The target was a type II toxin-antitoxin system RelE/ParE family toxin from Lautropia mirabilis.

Target sequence: MKRKTLKVVYSQAAVESISDIVSYCRREFGVSVGRRVRAEFDAVRLLLAQFHYLCPTIERGSVYRKFITAGKNTIVYRFDPIGTEDRILIVAVFSAGTNIDYSDIID

Starting nanobody, numbered sequentially along the chain: EVKLVESGGGLVQPGGSLRLSCAASGSLYDLAIVGWYRQTPGKQRDLVADIIAQTFINYGDSVKGRFTISRDNTKNTVYLQMNSLKPEDTAVYYCYGMDPKENEYWGQGTQVTVSS

Co-folded model of the target and the binder:
């Protein structure tokens, strides 16, 4: 049985951030930690494609929502109804412990 | 390809408890969704509980508060703790997994029977 899913698209910045976080974790904490962090990111597509609306907004009234992985990395995304097909746009990813300034995303 | 094997089913009295286990042939990190479904004869498989992206847990309405899903990544095992069992919980319970490419994996099922 397959749930209805939305297409998920990544910004270039999000792709680069994911790659950097996985590489850092592998170098600093070992291959097994790097593998776990990558697996957490790989699963995000399925979660957001099906359940994007259950994650909290980054702030009251924002169109942007966030999901925090088990490894405490933050994924910022939005539902994107503009264009020919509804989709989920992952706009940014921040590593664990980052002091996130959401104003850089919103502008 | 992931292989899922359930265990822990059996006969139990109403009000009793059982713990189901599901051993995965590979790393649970390779599965984006893991969980449990159940089926009674002549009906579709119903969601009992799942874990999505290792952190997002869903329960079927009829089992909320009574059942608990968990996972042990070092043993590559998913658990279903079933408390306060009722006759309507009688079913075949299937372990379920989906990888990030949306391939689905089902166990062979384990029978749970709740009767006096």
């Amino acid at each position: 049985m397959k749930r209805k899913t939305l297409k998920v698209v990544y910004s270039q910045a999000a792709v680069e951030s994911i790659s950097d976080i996985v590489s850092y974790c592998r170098r600093e904490f070992g291959v097994s930690v790097g593998r776990r962090v990558r697996a957490e990111f790989d699963a995000v597509r399925l979660l957001l494609a099906q359940f994007h609306y259950l994650c909290p907004t980054i702030e009251r009234g924002s169109v942007y929502r966030k999901f925090i992985t088990a490894g405490k990395n933050t994924i910022v995304y939005r539902f994107d109804p503009i264009g020919t097909e509804d989709r989920i746009l992952i706009v940014a990813v921040f590593s664990a412990g980052t002091n996130i300034d959401y104003s850089d995303i919103i502008d | 390809e992931v292989k899922l094997v359930e265990s822990g089913g059996g006969l139990v009295q109403p009000g009793g408890s059982l713990r189901l286990s599901c051993a995965a042939s590979g790393s649970l990190y390779d599965l984006a969704i893991v969980g449990w479904y159940r089926q009674t004869p002549g009906k579709q498989r119903d969601l009992v509980a799942d874990i999505i992206a290792q952190t997002f847990i869903n329960y079927g309405d009829s089992v909320k508060g009574r059942f608990t899903i968990s996972r042990d990544n070092t043993k590559n095992t998913v658990y279903l703790q079933m408390n306060s069992l009722k006759p309507e919980d009688t079913a075949v319970y299937y372990c379920y997994g989906m990888d990030p490419k949306e391939n689905e994996y089902w166990g062979q099922g384990t029978q749970v029977t709740v009767s006096s």

All structures and outcomes here came from computational prediction rather than measurement, so real binding may differ.

In the first trial, Y29F with Q54P was predicted to be unfavorable for binding. The binder's Tyr29, in CDR1, had rested against target Arg36, while its Gln54, in CDR2, had only grazed target Glu40. The variant could not be placed reliably on the target. Losing the tyrosine hydroxyl or constraining the loop with proline might have been responsible, and neither replacement was kept.

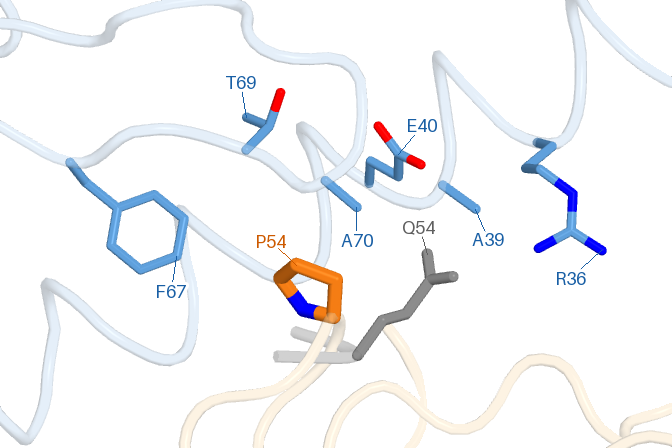
Q54P near target Glu40, Thr69 and Ala70, with the old side chain gray, the new one orange and the target's residues blue. Each close-up shows one of several predicted models, with close polar atoms joined by dashes; the discussion ignores those that don't recur across predictions.

Trial 2 made I52L and N58R in CDR2, and the expected effect on affinity was strongly beneficial. Leu52 lay against target Leu47 and Phe51, as isoleucine had. Arg58 packed on target Phe51, which asparagine had hardly reached, although this put it near the like charge of target Arg3. Elsewhere, binder Ala53 gained target Val44 and binder Glu102 hydrogen-bonded to target Thr5. Binder Asp50 lost its salt bridge to target Arg3, and binder Phe56 left target Leu47 and Phe51. Better coverage of Phe51 by arginine's long stem may have outweighed those costs. Both replacements were carried forward.

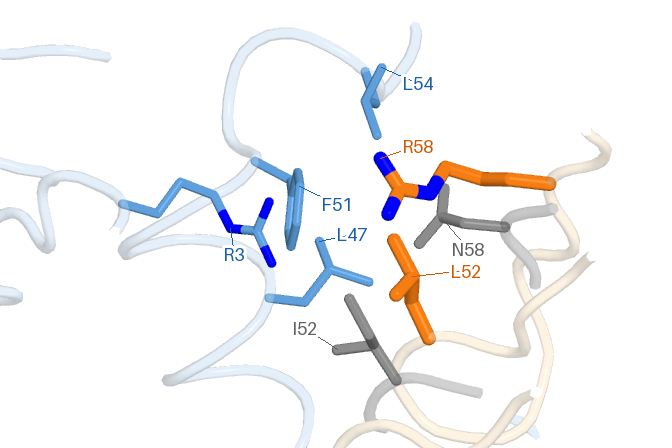
I52L and N58R beside target Arg3, Leu47, Phe51 and Leu54.

With T55V and R58N in trial 3, the modelled complex was much less stable than with the best design so far. Val55 added target Phe67 to threonine's contact with Ala70, and Asn58 still packed on target Phe51. The previous trial's gains at target Val44 and Thr5 disappeared, but other contacts returned, so the interface did not readily explain so large a drop.

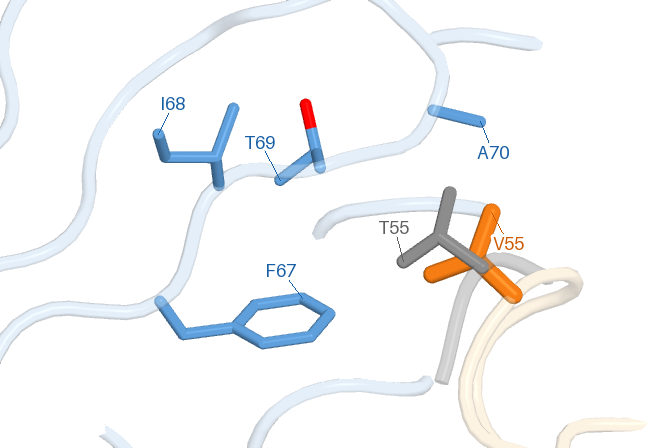
T55V beside target Phe67, Ile68, Thr69 and Ala70.

The Y29H and F56Q variant of trial 4 was predicted to perform worse than the best design so far. His29 kept tyrosine's contact with target Arg36. In CDR2, however, Phe56 had packed on target Leu54, and Gln56 only brushed Leu47 and Leu54. A polar amide was probably a poor partner for these leucines, though the histidine may also have contributed.

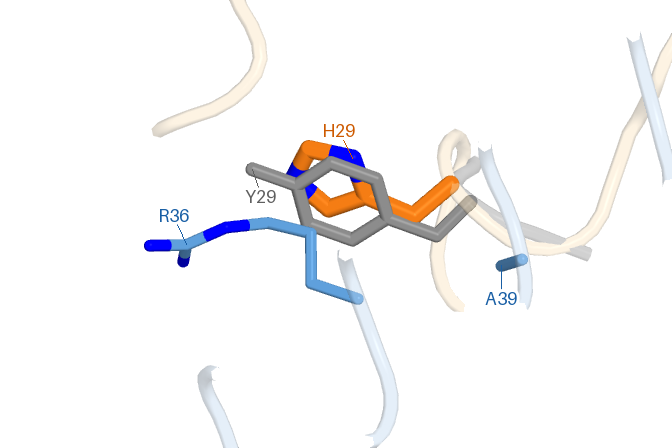
Y29H beside target Arg36 and Ala39.

Trial 5 changed the binder by F56I and P100M, and predicted binding was enhanced. Ile56 packed on target Leu47 and Phe67 instead of Leu54. In CDR3, Pro100 had touched target Asp42 and made a backbone hydrogen bond to Arg45. Met100 gave up that bond but stretched along the target helix over Ala39, Asp42, Ala43 and Leu46. Binder Gln54 also reached target Ala70, while some packing elsewhere on target Val44, Leu46 and Thr5 was lost. Either replacement could have improved the nonpolar fit, and both were kept.

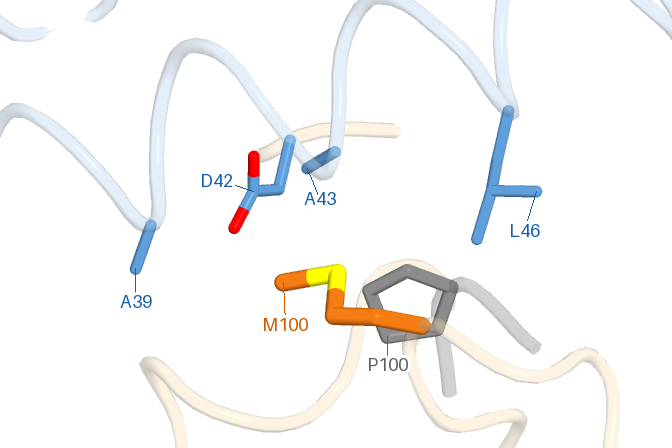
P100M along target Ala39, Asp42, Ala43 and Leu46.

In trial 6, L52F with I56T was predicted to be very unfavorable, and no dependable binding pose emerged. Binder Leu52 and Ile56 had shared target Leu47, with the former also touching Phe51 and the latter Phe67. Enlarging one and making the other smaller and more polar plausibly spoiled the fit to this hydrophobic patch.

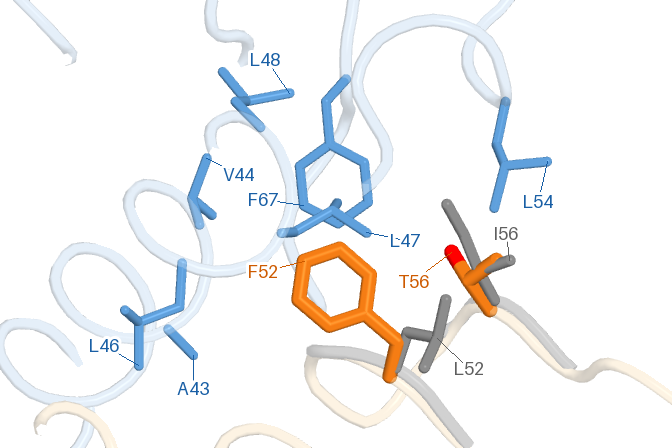
L52F and I56T laid onto the earlier design's pose, near target Leu47, Leu54 and Phe67.

For I56F with R58W in trial 7, the expected effect on affinity was strongly detrimental. Phe56 added target Phe51 and Leu54 to isoleucine's contacts, and Trp58 stayed on target Phe51 without arginine's charge near Arg3. Binder Asp50 and Glu102 even formed salt bridges with target Arg3 and Arg45, respectively, though binder Gln54 lost target Ala70. The contacts did not account for the result, a reminder that touching more of the target need not mean fitting it better.

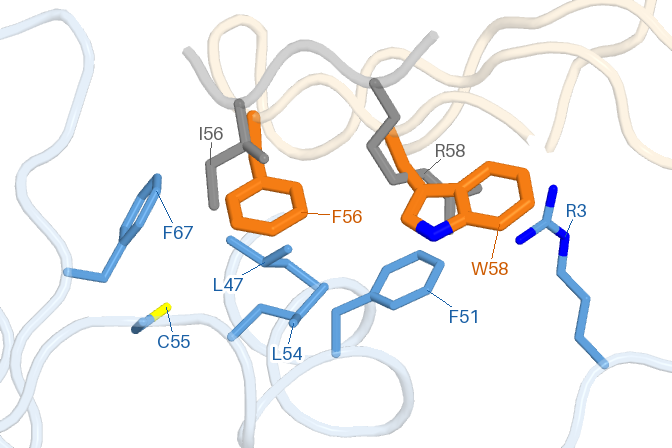
I56F and R58W among target Arg3, Leu47, Phe51, Leu54 and Phe67.

Given Y29F and Y96Q in trial 8, the binder was expected to form a much less stable complex. Phe29 still lay on target Arg36, and neither tyrosine nor glutamine at CDR3 position 96 touched the target consistently. With no packing visibly lost, the cause was unclear. The missing hydroxyl at 29 or a structural role for Tyr96 within the nanobody were both possibilities.

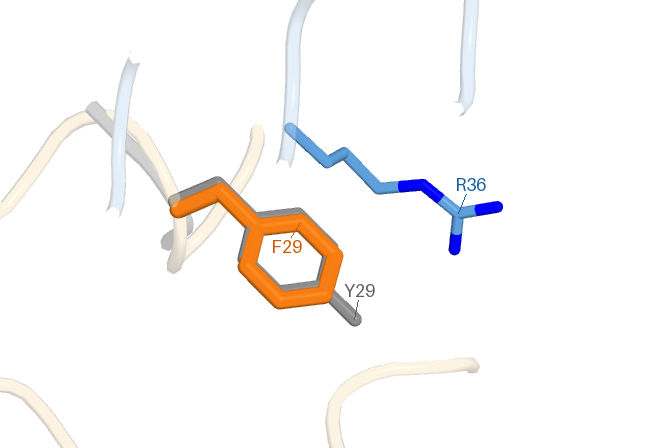
Y29F beside target Arg36.

In trial 9, the L52F and I56F variant did far worse in prediction than the best design so far. The model found no convincing pose once rings replaced the binder's aliphatic contacts with target Leu47, Phe51 and Phe67. Both positions remained hydrophobic, which suggested that size and shape mattered here too.

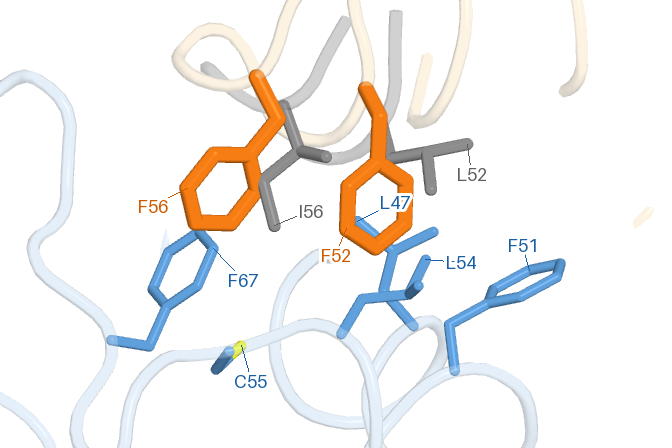
L52F and I56F near target Leu47, Phe51, Leu54 and Phe67.

Trial 10 introduced L52S and D99Q, and what followed was a severe impairment of predicted binding, with no trustworthy pose. Serine was probably too small and polar to cover target Leu47 and Phe51 as leucine had. Binder Asp99 had only skimmed target Leu46, making it the less obvious suspect, although it could have helped shape CDR3.

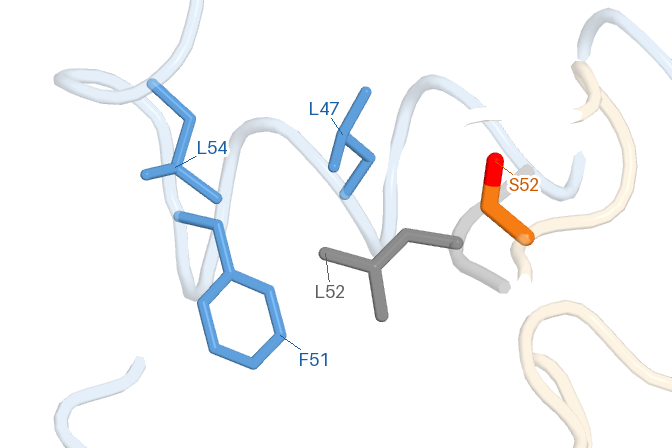
L52S laid onto the earlier design's pose, beside target Leu47, Phe51 and Leu54.

The L52Y and T55F pair of trial 11 was computed to be highly unfavorable for binding, and its placement was also uncertain. Leu52 had fitted against target Leu47 and Phe51, and the small Thr55 against target Ala70. Two bulky rings may have been more than CDR2 could accommodate against this surface.

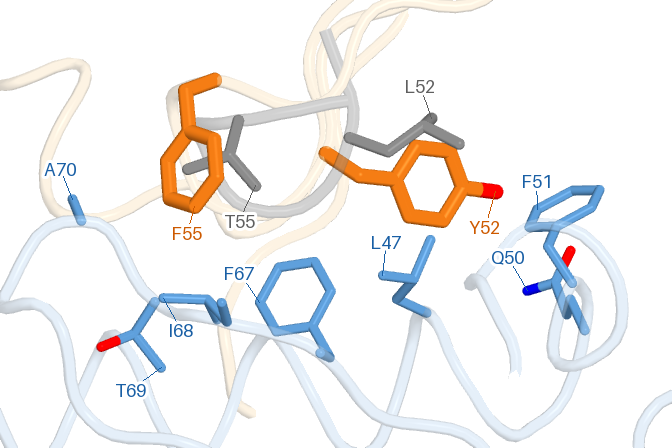
T55F and L52Y near target Leu47, Phe51, Thr69 and Ala70.

Trial 12 combined Y29D and E102Y, with a very detrimental effect on predicted affinity. Asp29 made only glancing contact with target Arg36 and Ala39, so an opposite charge did not reproduce the ring's packing on the arginine. In CDR3, Tyr102 kept glutamate's contact with target Leu46 and added Thr5. The visible loss was therefore at position 29, although removing the charge at 102 could also have mattered.

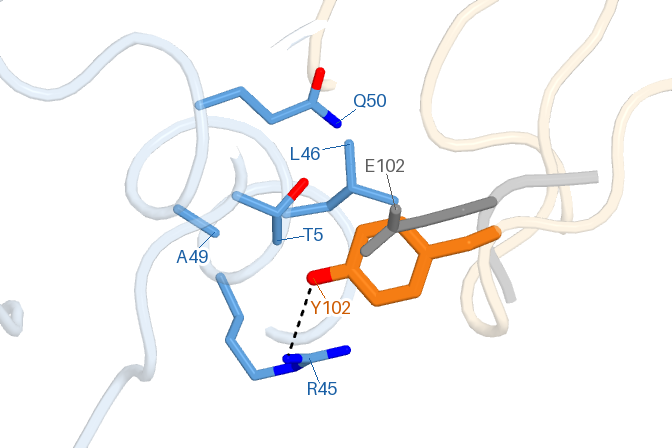
E102Y near target Thr5, Arg45 and Leu46.

With A53V and E102A in trial 13, the complex was expected to be about as stable as before. Val53 met the same target residues as alanine, namely Ala43, Leu47 and Phe67. Ala102 retained little of glutamate's contact with target Leu46, and binder Ala32 lost its contact there too. Both positions appeared to have some latitude, unless a gain and a loss cancelled. The best design so far stayed unchanged.

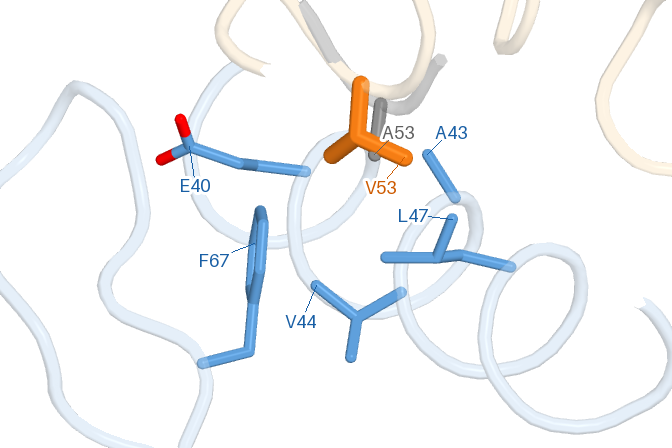
A53V among target Ala43, Val44, Leu47 and Phe67.

The Y29V and R58L variant of trial 14 was predicted to fall far short of the best design so far. Val29 lost target Arg36 and scarcely reached Ala39, while Leu58 packed on target Leu54 instead of Phe51. Both shorter side chains had abandoned their predecessors' partners, and ending the like-charge encounter with target Arg3 evidently did not compensate.

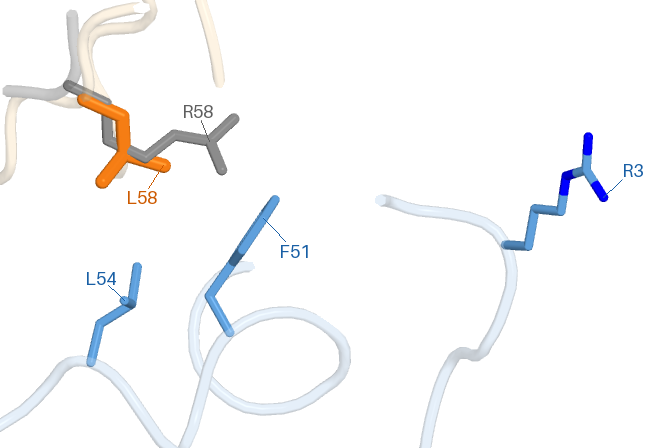
R58L near target Arg3, Phe51 and Leu54.

Trial 15 brought in A32P and M100A, and modelled binding improved. In CDR1, Pro32 kept alanine's contacts with target Ala43 and Leu46. Ala100 gave up methionine's broad packing but restored the backbone hydrogen bond to target Arg45. Binder Ile33 and Met98 came onto target Leu46, while binder Ala53 lost target Ala43. Proline may have steadied CDR1, or the smaller residue at 100 may have let the loops settle around Leu46. Both replacements were carried forward.

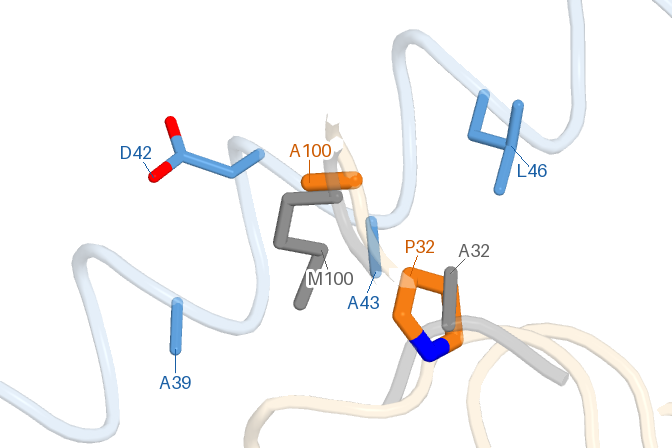
M100A and A32P beside target Ala39, Asp42, Ala43 and Leu46.

In trial 16, P32L with Y96K was predicted to be strongly unfavorable, leaving no reliable pose. Leucine may have been too large for proline's place against target Ala43 and Leu46. Binder Tyr96 had lightly touched target Arg3, so lysine could also have introduced repulsion or disturbed the nanobody itself.

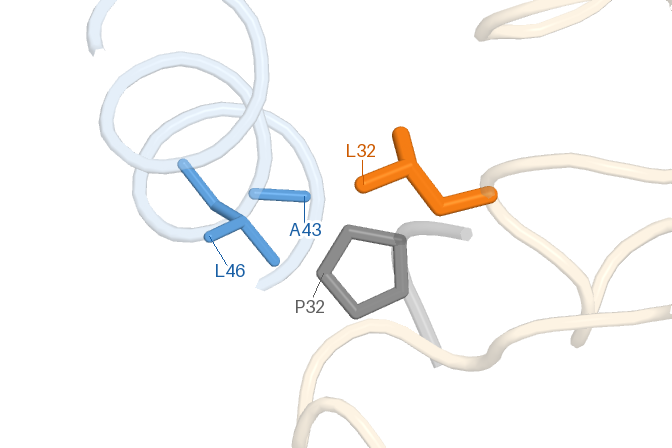
P32L beside target Ala43 and Leu46.

For Q54G and I56F in trial 17, the expected effect on affinity was markedly detrimental. Gly54 lost glutamine's packing on target Ala70, and Phe56 traded target Leu47 and Phe67 for Leu54. Binder Ala53 regained target Ala43, but CDR2 had less hold on the hydrophobic patch overall, and glycine may have loosened the loop further.

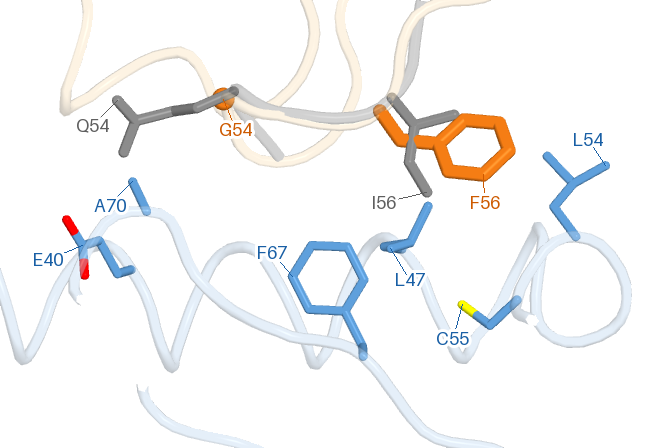
I56F and Q54G near target Leu47, Leu54, Phe67 and Ala70.

With L52I and A53I in trial 18, the complex was predicted to be much less stable, and its pose could not be established. Leu52 and Ala53 had shared target Leu47, also touching Phe51 and Phe67, respectively. The starting design had accommodated isoleucine at 52, so crowding at 53, or between the adjacent branched side chains, was a plausible cause.

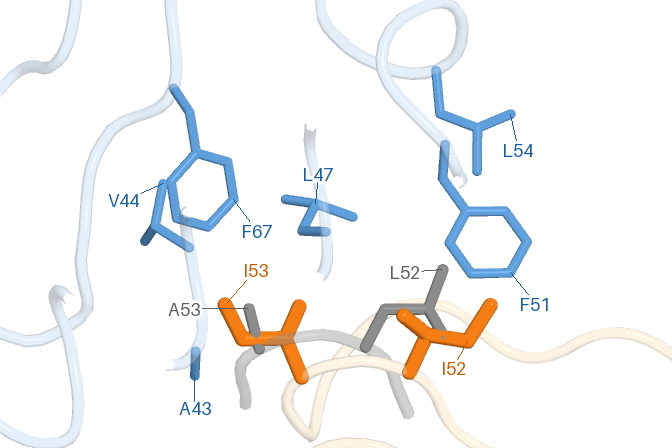
A53I and L52I near target Ala43, Leu47, Phe51 and Phe67.

The best design overall came from trial 15 and differed from the start by A32P, I52L, F56I, N58R and P100A. It was predicted to bind far better than the starting nanobody, with a confidently modelled interface.

Final sequence: EVKLVESGGGLVQPGGSLRLSCAASGSLYDLPIVGWYRQTPGKQRDLVADILAQTIIRYGDSVKGRFTISRDNTKNTVYLQMNSLKPEDTAVYYCYGMDAKENEYWGQGTQVTVSS

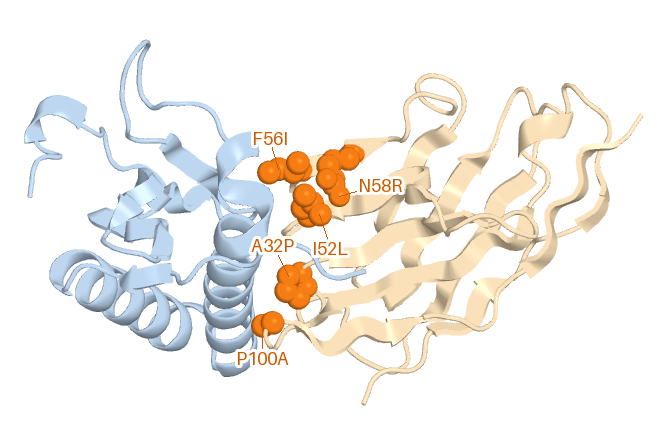
The whole final complex, with the target pale blue, the binder pale orange and the side chains that differ from the start as orange spheres.

The predictions favored a closely fitted hydrophobic CDR2 against target Leu47, Phe51 and Phe67, with leucine at binder position 52, alanine or valine at 53 and isoleucine at 56. Binder Gln54 and Thr55 covered target Ala70, and arginine was preferred at 58, on target Phe51, despite the nearby Arg3. Around target Leu46, the favored arrangement combined binder Pro32, Ile33 and Met98 with a small Ala100, whose backbone bonded to target Arg45.

Polar contacts completed the modelled interface. Binder Tyr29 packed on and hydrogen-bonded to target Arg36, and every variant replacing it fared worse. Framework Tyr37 hydrogen-bonded to target Arg3, and binder Glu102 formed a salt bridge with target Arg45, although it seemed more dispensable.

The predictions argued against aromatic or polar side chains at binder positions 52 and 56, large ones at 32, 53 and 55, proline or glycine at 54, and replacing Tyr96. Because replacements always came in pairs, these single-position preferences remained inferences, but together they favored a matching shape over extra bulk.